The target was a putative component of a toxin-antitoxin plasmid stabilization module from Microbacteriaceae, or possibly one domain of it.

Target sequence: MPDDEVDLSQWDYALSARDDAYVLKELRKLKASSYAVGKLERAMERVQKGTAKPGECGPVRGDVWELRVNYDNRWYRLLYARTGDRFVALYIGAKKTNKLDPSWTDTAEGRLKEHRSRQ

Starting minibinder sequence: MTMEEAEAELDRRRREIDRMEREGRPPEEIKRKLRESLEFAREAFREYGGSLRGQFAKAFIVYAKRRLEALQ

The two are predicted to dock like this:
């Protein structure tokens, strides 16, 4: 393969008050494998290009959308928003139960507000 | 240098800067460390910043710029 790199140039990442990317810290806490991260990156690239697969993404609440990636019997859910021609990654979790946790969406909405205030 | 090595290096530099601040080191020394580290982070971002895994470099750039501004 001459080039396996993805292009995520239209993606931004919500930062904490200490300027740490929330999503990267969450991915490390989830112990997401390089394969899971790679599948996530390719899905993010598809969202950026407008070529998301059926069921891969959809609206959740307000301005927040969800991107879903399955790997090794876990569903990774990336919460994000569109800002103009760009996207901002807000939160990532992995589903352990069949119940949705609205606290993930509350967190993402708060981080989106914080992100917009820094722009 | 690999992406993982670059991330580890920037993590180490952030810890060093935090320690320098706790020790009350002169602002000029902290600024120099920040500027050196910012140069490294910009190079890492050029190399890896097109991917999710490489966003550690962008985050460090934001951190370093904010710290430099605060030390004026």
């Amino acid at each position: 393969m001459p080039d396996d790199e993805v292009d995520l140039s239209q993606w931004d990442y919500a930062l904490s008050a200490r300027d740490d990317a929330y999503v990267l810290k969450e991915l490390r806490k989830l112990k997401a494998s390089s394969y899971a991260v790679g599948k996530l990156e390719r899905a993010m690239e598809r969202v950026q290009k407008g070529t998301a697969k059926p069921g891969e993404c959809g609206p959740v609440r307000g301005d927040v959308w969800e991107l879903r990636v399955n790997y090794d019997n876990r569903w990774y859910r990336l919460l994000y928003a569109r800002t103009g021609d760009r996207f901002v990654a807000l939160y990532i979790g992995a589903k352990k139960t069949n119940k949705l946790d609205p606290s993930w969406t509350d967190t993402a909405e708060g981080r989106l507000k914080e992100h917009r205030s820094r722009q | 240098m690999t992406m993982e090595e670059a991330e580890a290096e920037l993590d180490r530099r952030r810890r060093e800067i935090d320690r320098m601040e706790r020790e009350g080191r002169p602002p000029e020394e902290i600024k120099r460390k920040l500027r050196e580290s910012l140069e490294f982070a910009r190079e890492a971002f050029r190399e890896y910043g097109g991917s999710l895994r490489g966003q550690f470099a962008k985050a460090f750039i934001v951190y370093a710029k904010r710290r430099l501004e605060a030390l004026q």

All structures and binding effects described here were predicted rather than measured, and may be mistaken.

## Mutant 1: F45->L

The mutation F45->L replaced an aromatic residue in the binder's second helix that had no consistent contact with the target. The calculation rated the mutant about level with the parent sequence, which was kept. L45 also stayed clear of the target, suggesting that either hydrophobic side chain could serve here.

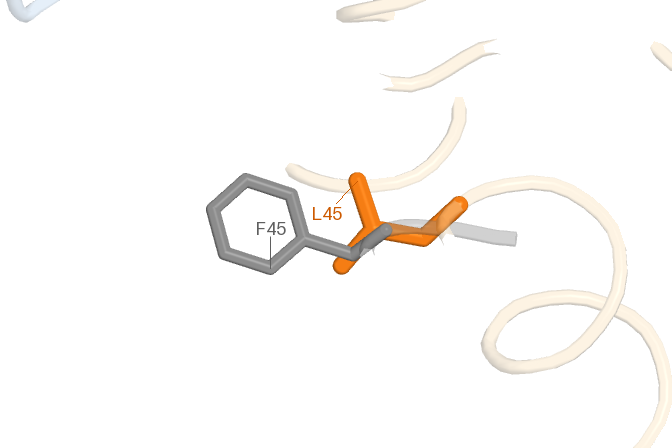
The F45->L site, with no target residue near enough to draw; close-ups show the old side chain in gray, the new one in orange and any target residues in blue. In every panel, a dashed line is a polar contact in that particular model; the discussion ignores those that don't recur across predictions.

## Mutant 2: E21->I

E21, in the binder's first helix, likewise lacked any lasting target contact. E21->I gave a better predicted binder and became the parent sequence. The isoleucine did not engage the target either, but binder R67 gained a salt bridge to target D19. An indirect effect on the arrangement of the helices was plausible, although the contacts did not show how it arose.

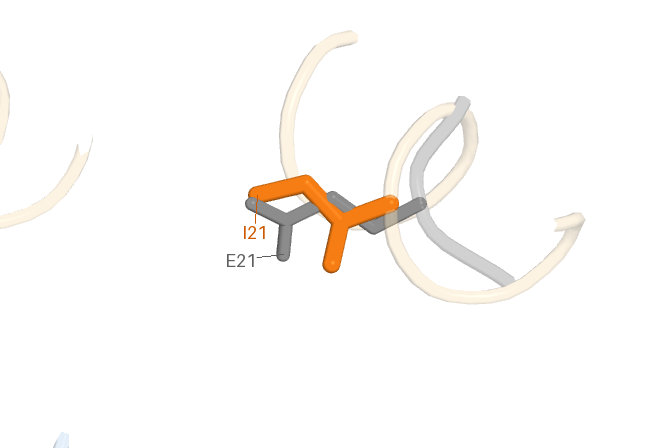
E21->I, with the old binder laid onto the new pose and no target residue close enough to draw.

## Mutant 3: Q55->E/F56->Y

Q55->E/F56->Y altered neighbors in the binder's third helix, where Q55 rested against target Y13 and F56 grazed target L24. The calculation strongly disfavored the pair, and no reliable complex emerged. Placing a charge or a hydroxyl beside these largely nonpolar side chains may have been costly, but the effects could not be separated.

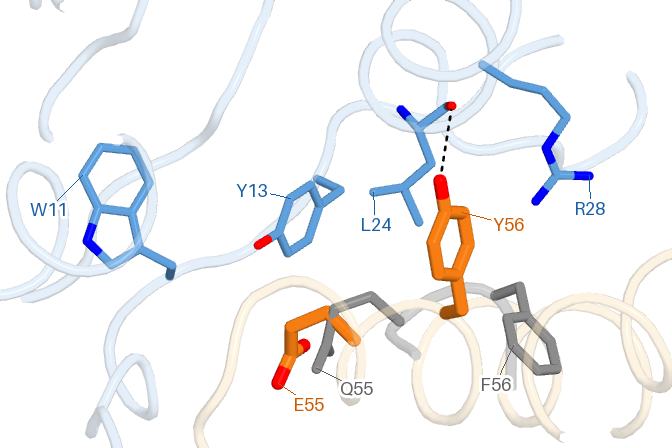
Q55->E/F56->Y, with target W11, Y13, L24 and R28.

## Mutant 4: R53->N/F56->L

Binder R53, near the start of the third helix, hydrogen-bonded to the backbone of target A32 and lay against target V37, while binder F56 lightly touched target L24. With R53->N/F56->L, the design was a much poorer predicted binder and could not be placed with confidence. Both side chains became shorter and may have covered this patch less well, though neither could be singled out.

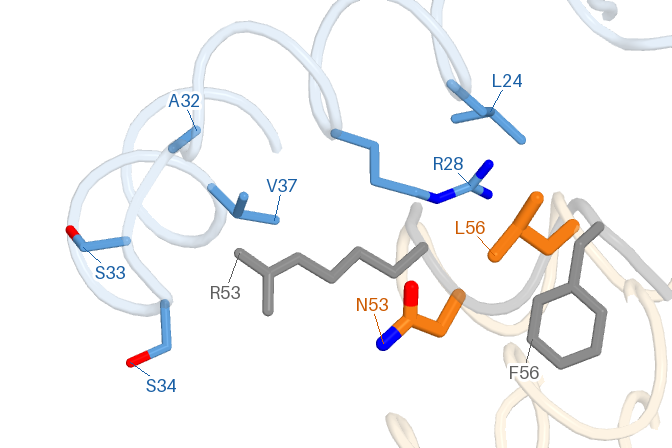
R53->N/F56->L, with target L24, R28, A32, S33, S34 and V37.

## Mutant 5: G50->Y

G50->Y put a large ring in the loop before the binder's third helix, where glycine had only brushed target V6. Predicted binding was essentially unchanged, and the parent sequence stayed. Y50 made a backbone-to-backbone hydrogen bond with target L8 and leaned on target S9. Because such a bond needs no particular side chain, the position may have tolerated the ring without profiting from it.

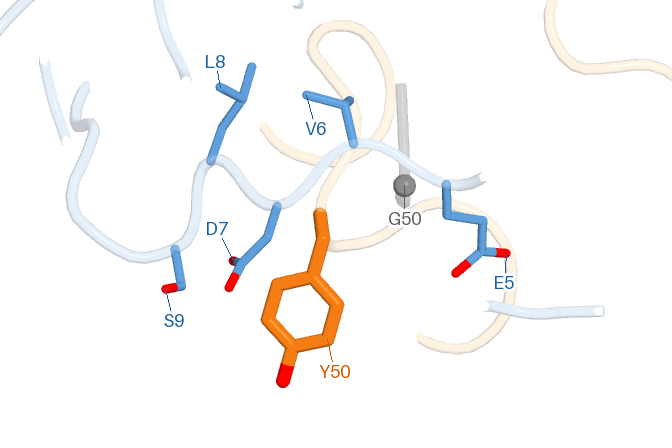
G50->Y, with target E5, V6, D7, L8 and S9.

## Mutant 6: A57->P

A57 sat in the binder's third helix without a persistent target contact. The mutation A57->P was strongly favored by the calculation and was carried forward.

Proline made no steady contact itself, but the surrounding interface shifted. Binder G50 gained a backbone-to-backbone hydrogen bond with target V6, and binder L52 and Q55 both settled against target L8, while L52 gave up its packing with target L24 and E41. Proline restricts the backbone and often bends a helix, so it may have turned this segment toward the target's N-terminal loop.

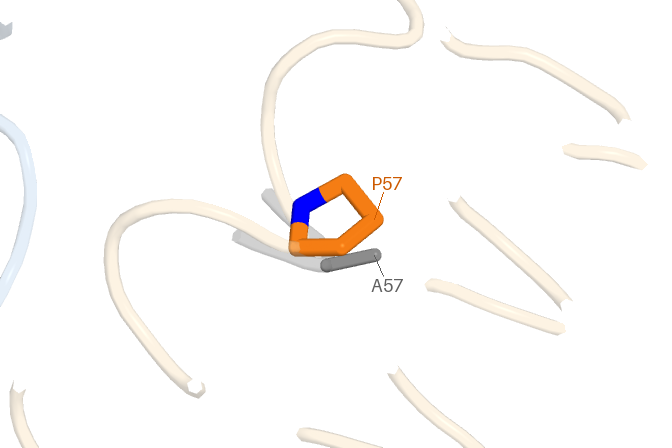
A57->P, with no target residue near enough to be shown.

## Mutant 7: A59->P

A59->P introduced another proline into the third helix, replacing an alanine in slight contact with target L15, D19 and A21. This mutant was a far poorer predicted binder than the parent sequence. P59 pressed against target Y13, L15 and A21, but the salt bridge from binder R67 to target D19 disappeared. Closer packing was therefore no guarantee of improvement, and the ring may have crowded the interface or distorted the helix.

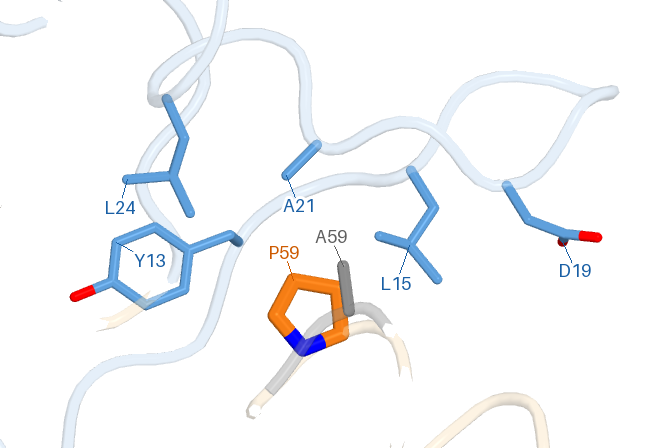
A59->P, with target Y13, L15, D19, A21 and L24.

## Mutant 8: S51->E

Binder S51, in the loop entering the third helix, made glancing contacts with target V6, L8 and E41. S51->E was heavily disfavored by the calculation, which found no dependable binding mode. A longer, negative side chain may have been repelled by target E41. Serine also commonly caps the start of a helix, a role glutamate fills less well.

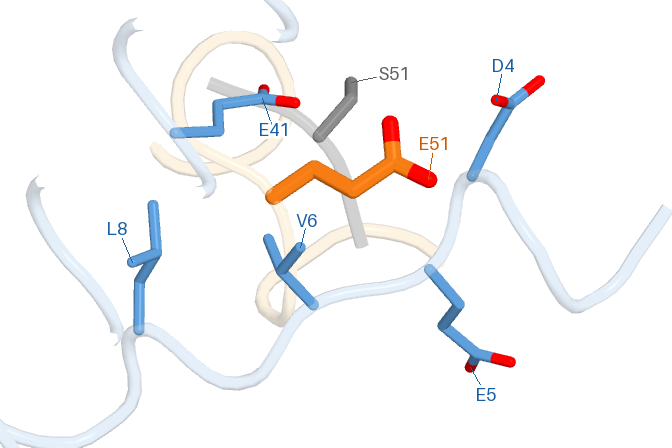
S51->E, with target D4, E5, V6, L8 and E41.

## Mutant 9: Y63->K

The mutation Y63->K exchanged a third-helix aromatic residue, which lay against target D19, for a positive one. The result was a much poorer predicted binder with an uncertain placement. Although lysine could in principle pair with aspartate, binder R66 and R67 already supplied positive charge nearby. The broad surface of the ring was probably more useful than another charge.

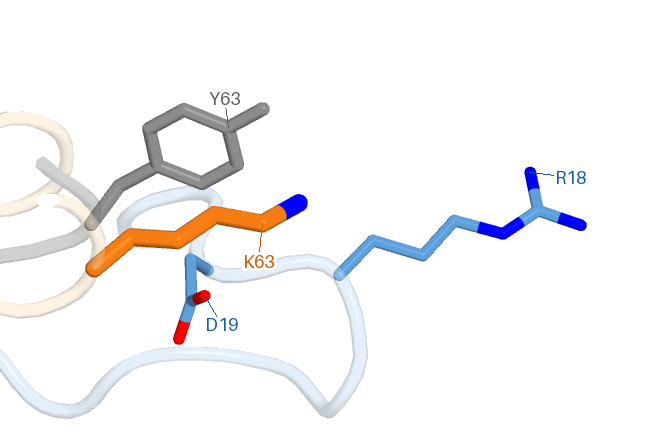
Y63->K, with target R18 and D19.

## Mutant 10: E7->Q/R66->Y

E7->Q/R66->Y changed charged residues in separate helices. Binder E7, in the first, formed a salt bridge with target R28. Binder R66, in the third, formed one with target D19 while lying near the like charge of target R118. The calculation disfavored the mutant by a wide margin and gave no trustworthy pose. Neither replacement could maintain a salt bridge, but this mutant alone did not reveal which loss mattered.

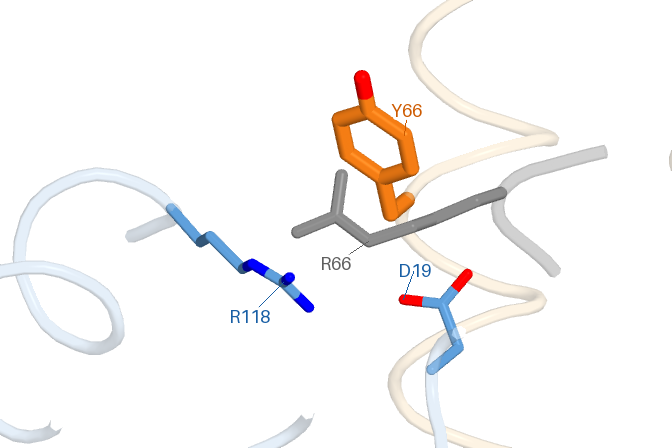
The R66->Y mutation, with target D19 and R118.

## Mutant 11: Q55->G/V62->I

In the third helix of the parent sequence, Q55 lay against target L8 and Y13 and hydrogen-bonded to Y13, while V62 contacted target L15. Q55->G/V62->I was a poorer predicted binder and was not retained.

I62 preserved the contact with L15, whereas G55 only skimmed target Y13 and L24. Binder L52 lost its packing with target L8 and V37 but gained a backbone hydrogen bond to Y13. The backbone bond of binder G50 moved from target V6 to L8, and binder D11 gained a salt bridge to target R28. Removing the glutamine side chain seemed the likelier cause of the decline, although neither mutation was tested alone.

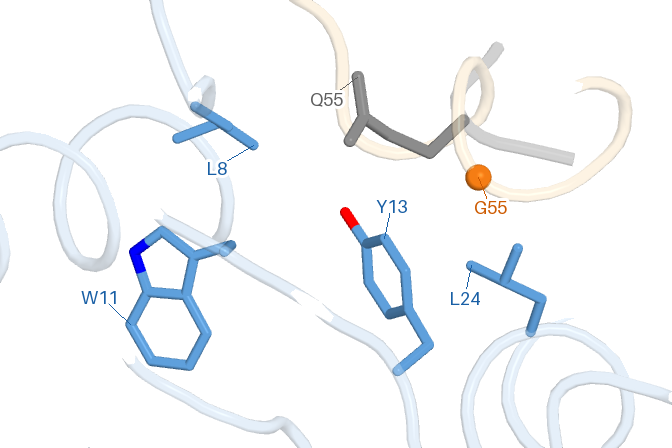
The Q55->G mutation, with target L8, W11, Y13 and L24.

## Mutant 12: R53->N/F56->L

R53->N/F56->L was applied again, now to a parent sequence containing P57. Binder R53 still bonded to the backbone of target A32 and touched target V37, and binder F56 still grazed target L24. Once more the calculation strongly disfavored the pair and left the complex unresolved. The proline had evidently not made room for this combination.

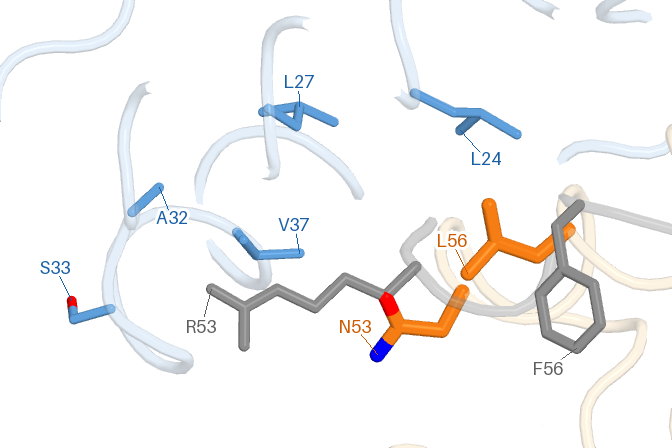
R53->N/F56->L, with target L24, L27, A32, S33 and V37.

## Mutant 13: R14->N/K58->Q

Binder R14, in the first helix, hydrogen-bonded to the backbone of target R18 and D19 and formed a salt bridge with target D20. Binder K58, in the third, bonded to the backbone of target L8 and W11 and lay along target Y13, near the positive target R86. R14->N/K58->Q produced a far poorer predicted binder with no credible pose. The shorter, neutral amides probably lacked the reach and charge for these interactions, though their separate effects remained unknown.

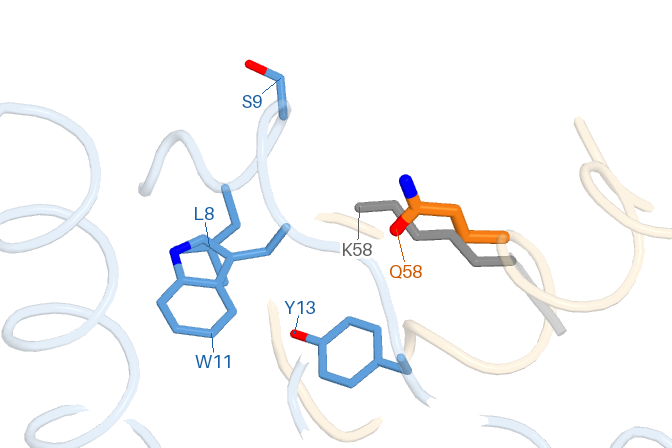
The K58->Q mutation, with target L8, S9, W11 and Y13.

## Mutant 14: E7->R

E7->R reversed the charge of the first-helix glutamate that paired with target R28. The mutation was strongly disfavored by the calculation, and the binder's position became uncertain. Replacing an attraction with repulsion between arginines was the most likely explanation.

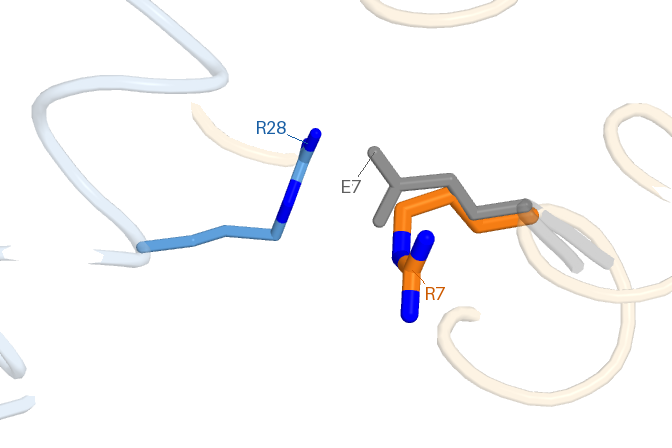
E7->R, with target R28.

## Mutant 15: R66->Y

R66->Y was next made alone, replacing the arginine that bridged to target D19 and sat near target R118. The mutant was a much poorer predicted binder, without a well-defined complex. The salt bridge apparently outweighed any repulsion from R118, although the bulk of tyrosine may also have interfered. This mutation could have accounted for the result of mutant 10, leaving the effect of E7->Q open.

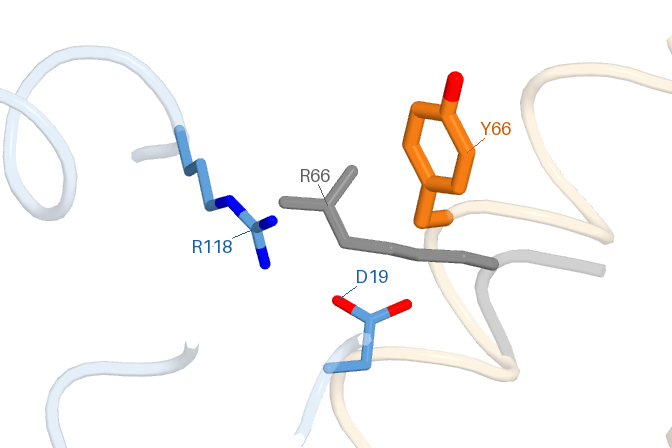
R66->Y, with target D19 and R118.

## Mutant 16: R53->V

The mutation R53->V shortened the binder side chain that reached the backbone of target A32 and rested on target V37. The calculation weighed heavily against it. V53 made only marginal contact with target L27 and V37, and neighboring binder L52 lost its packing with V37. Valine may have fitted this surface poorly, and its branched side chain is also an indifferent helix former.

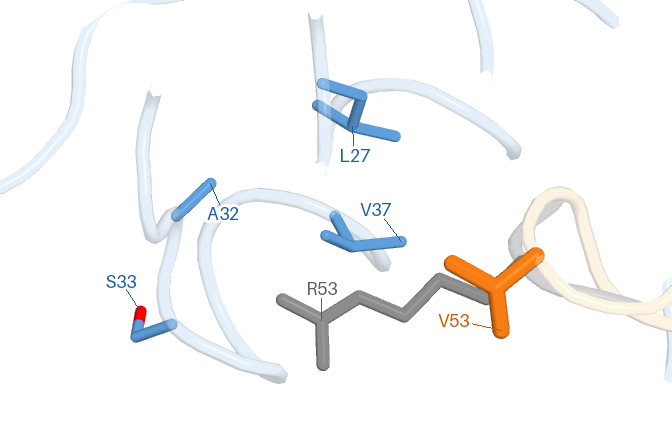
R53->V, with target L27, A32, S33 and V37.

## Mutant 17: R14->K/R53->P

R14->K/R53->P changed the binder arginine that engaged target R18, D19 and D20, together with the one that contacted target A32 and V37. The pair was favored by the calculation and became the parent sequence.

K14 retained the backbone hydrogen bonds and the salt bridge to D20. P53 lost the bond to A32 but still sat against V37, while binder L52 exchanged packing with target V37 and L40 for L24 and E41. The A32 bond was thus dispensable in this context, and its loss was unlikely to explain the valine result alone. Proline suits the first turn of a helix and may have steadied it, but the gain could not be assigned to either mutation.

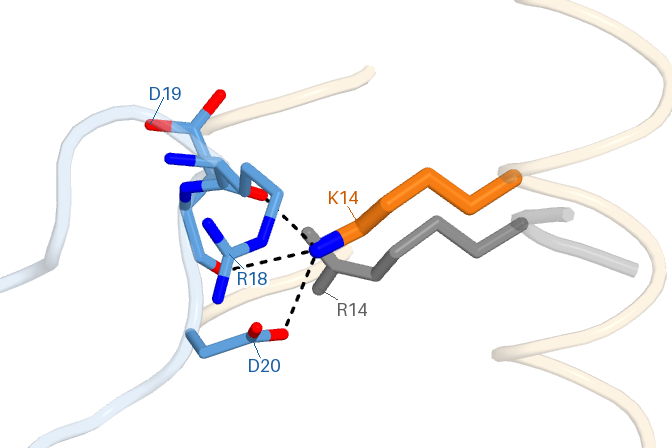
The R14->K mutation, with target R18, D19 and D20.

## Mutant 18: A59->G

A59->G removed the third-helix methyl group that lightly contacted target L15, D19 and A21. This was a far poorer predicted binder, for which no reliable pose was obtained. Since both glycine and proline were disfavored here, the position probably needed a small residue that also supports a regular helix.

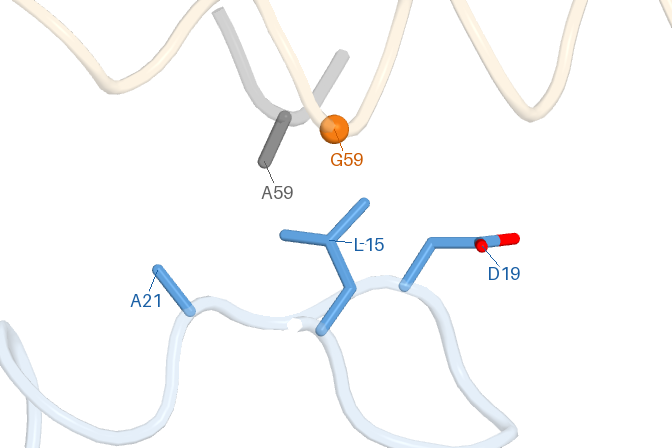
A59->G, with target L15, D19 and A21.

## The resulting design

The best design was mutant 17, which carried R14->K/E21->I/R53->P/A57->P. It was a far better predicted binder than the starting design, with a confidently modelled interface.

Final sequence: MTMEEAEAELDRRKREIDRMIREGRPPEEIKRKLRESLEFAREAFREYGGSLPGQFPKAFIVYAKRRLEALQ

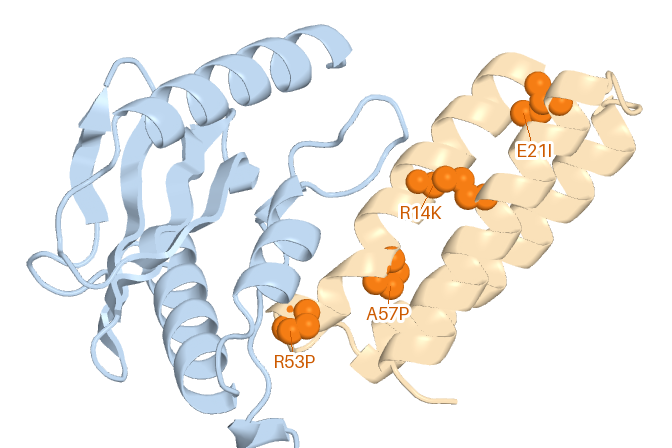
The whole final complex, with the target in pale blue, the binder in pale orange and side chains that differ from the start as orange spheres.

## What the predictions favored

The modelled interface rested mainly on the binder's third helix. Its hydrophobic anchor, L52, was never mutated and contacted target L8, Y13, L24, L27, E41 and M44. Around it, the favored design used P53 against target V37, a polar Q55 against target L8 and Y13, a long, positive K58 reaching the backbone of target L8 and W11, and a nonpolar V62 against target L15. Several of these residues were varied only in pairs, so their individual requirements remained tentative.

The predictions also favored complementary charges: an acidic binder residue at position 7 facing target R28, lysine or arginine at 14 facing target D20, and arginine at 66 facing target D19, accompanied by R67 and the ring of Y63. Small residues suited binder positions 51 and 59, specifically serine and alanine. Isoleucine at 21 and especially proline at 57 improved predicted binding without steady target contact, probably by adjusting the binder's shape.

The binder changes to avoid were charge reversal at 7, glutamate at 51, valine at 53, glycine or proline at 59, lysine at 63 and tyrosine at 66, along with every tested pair that altered Q55, F56 or K58.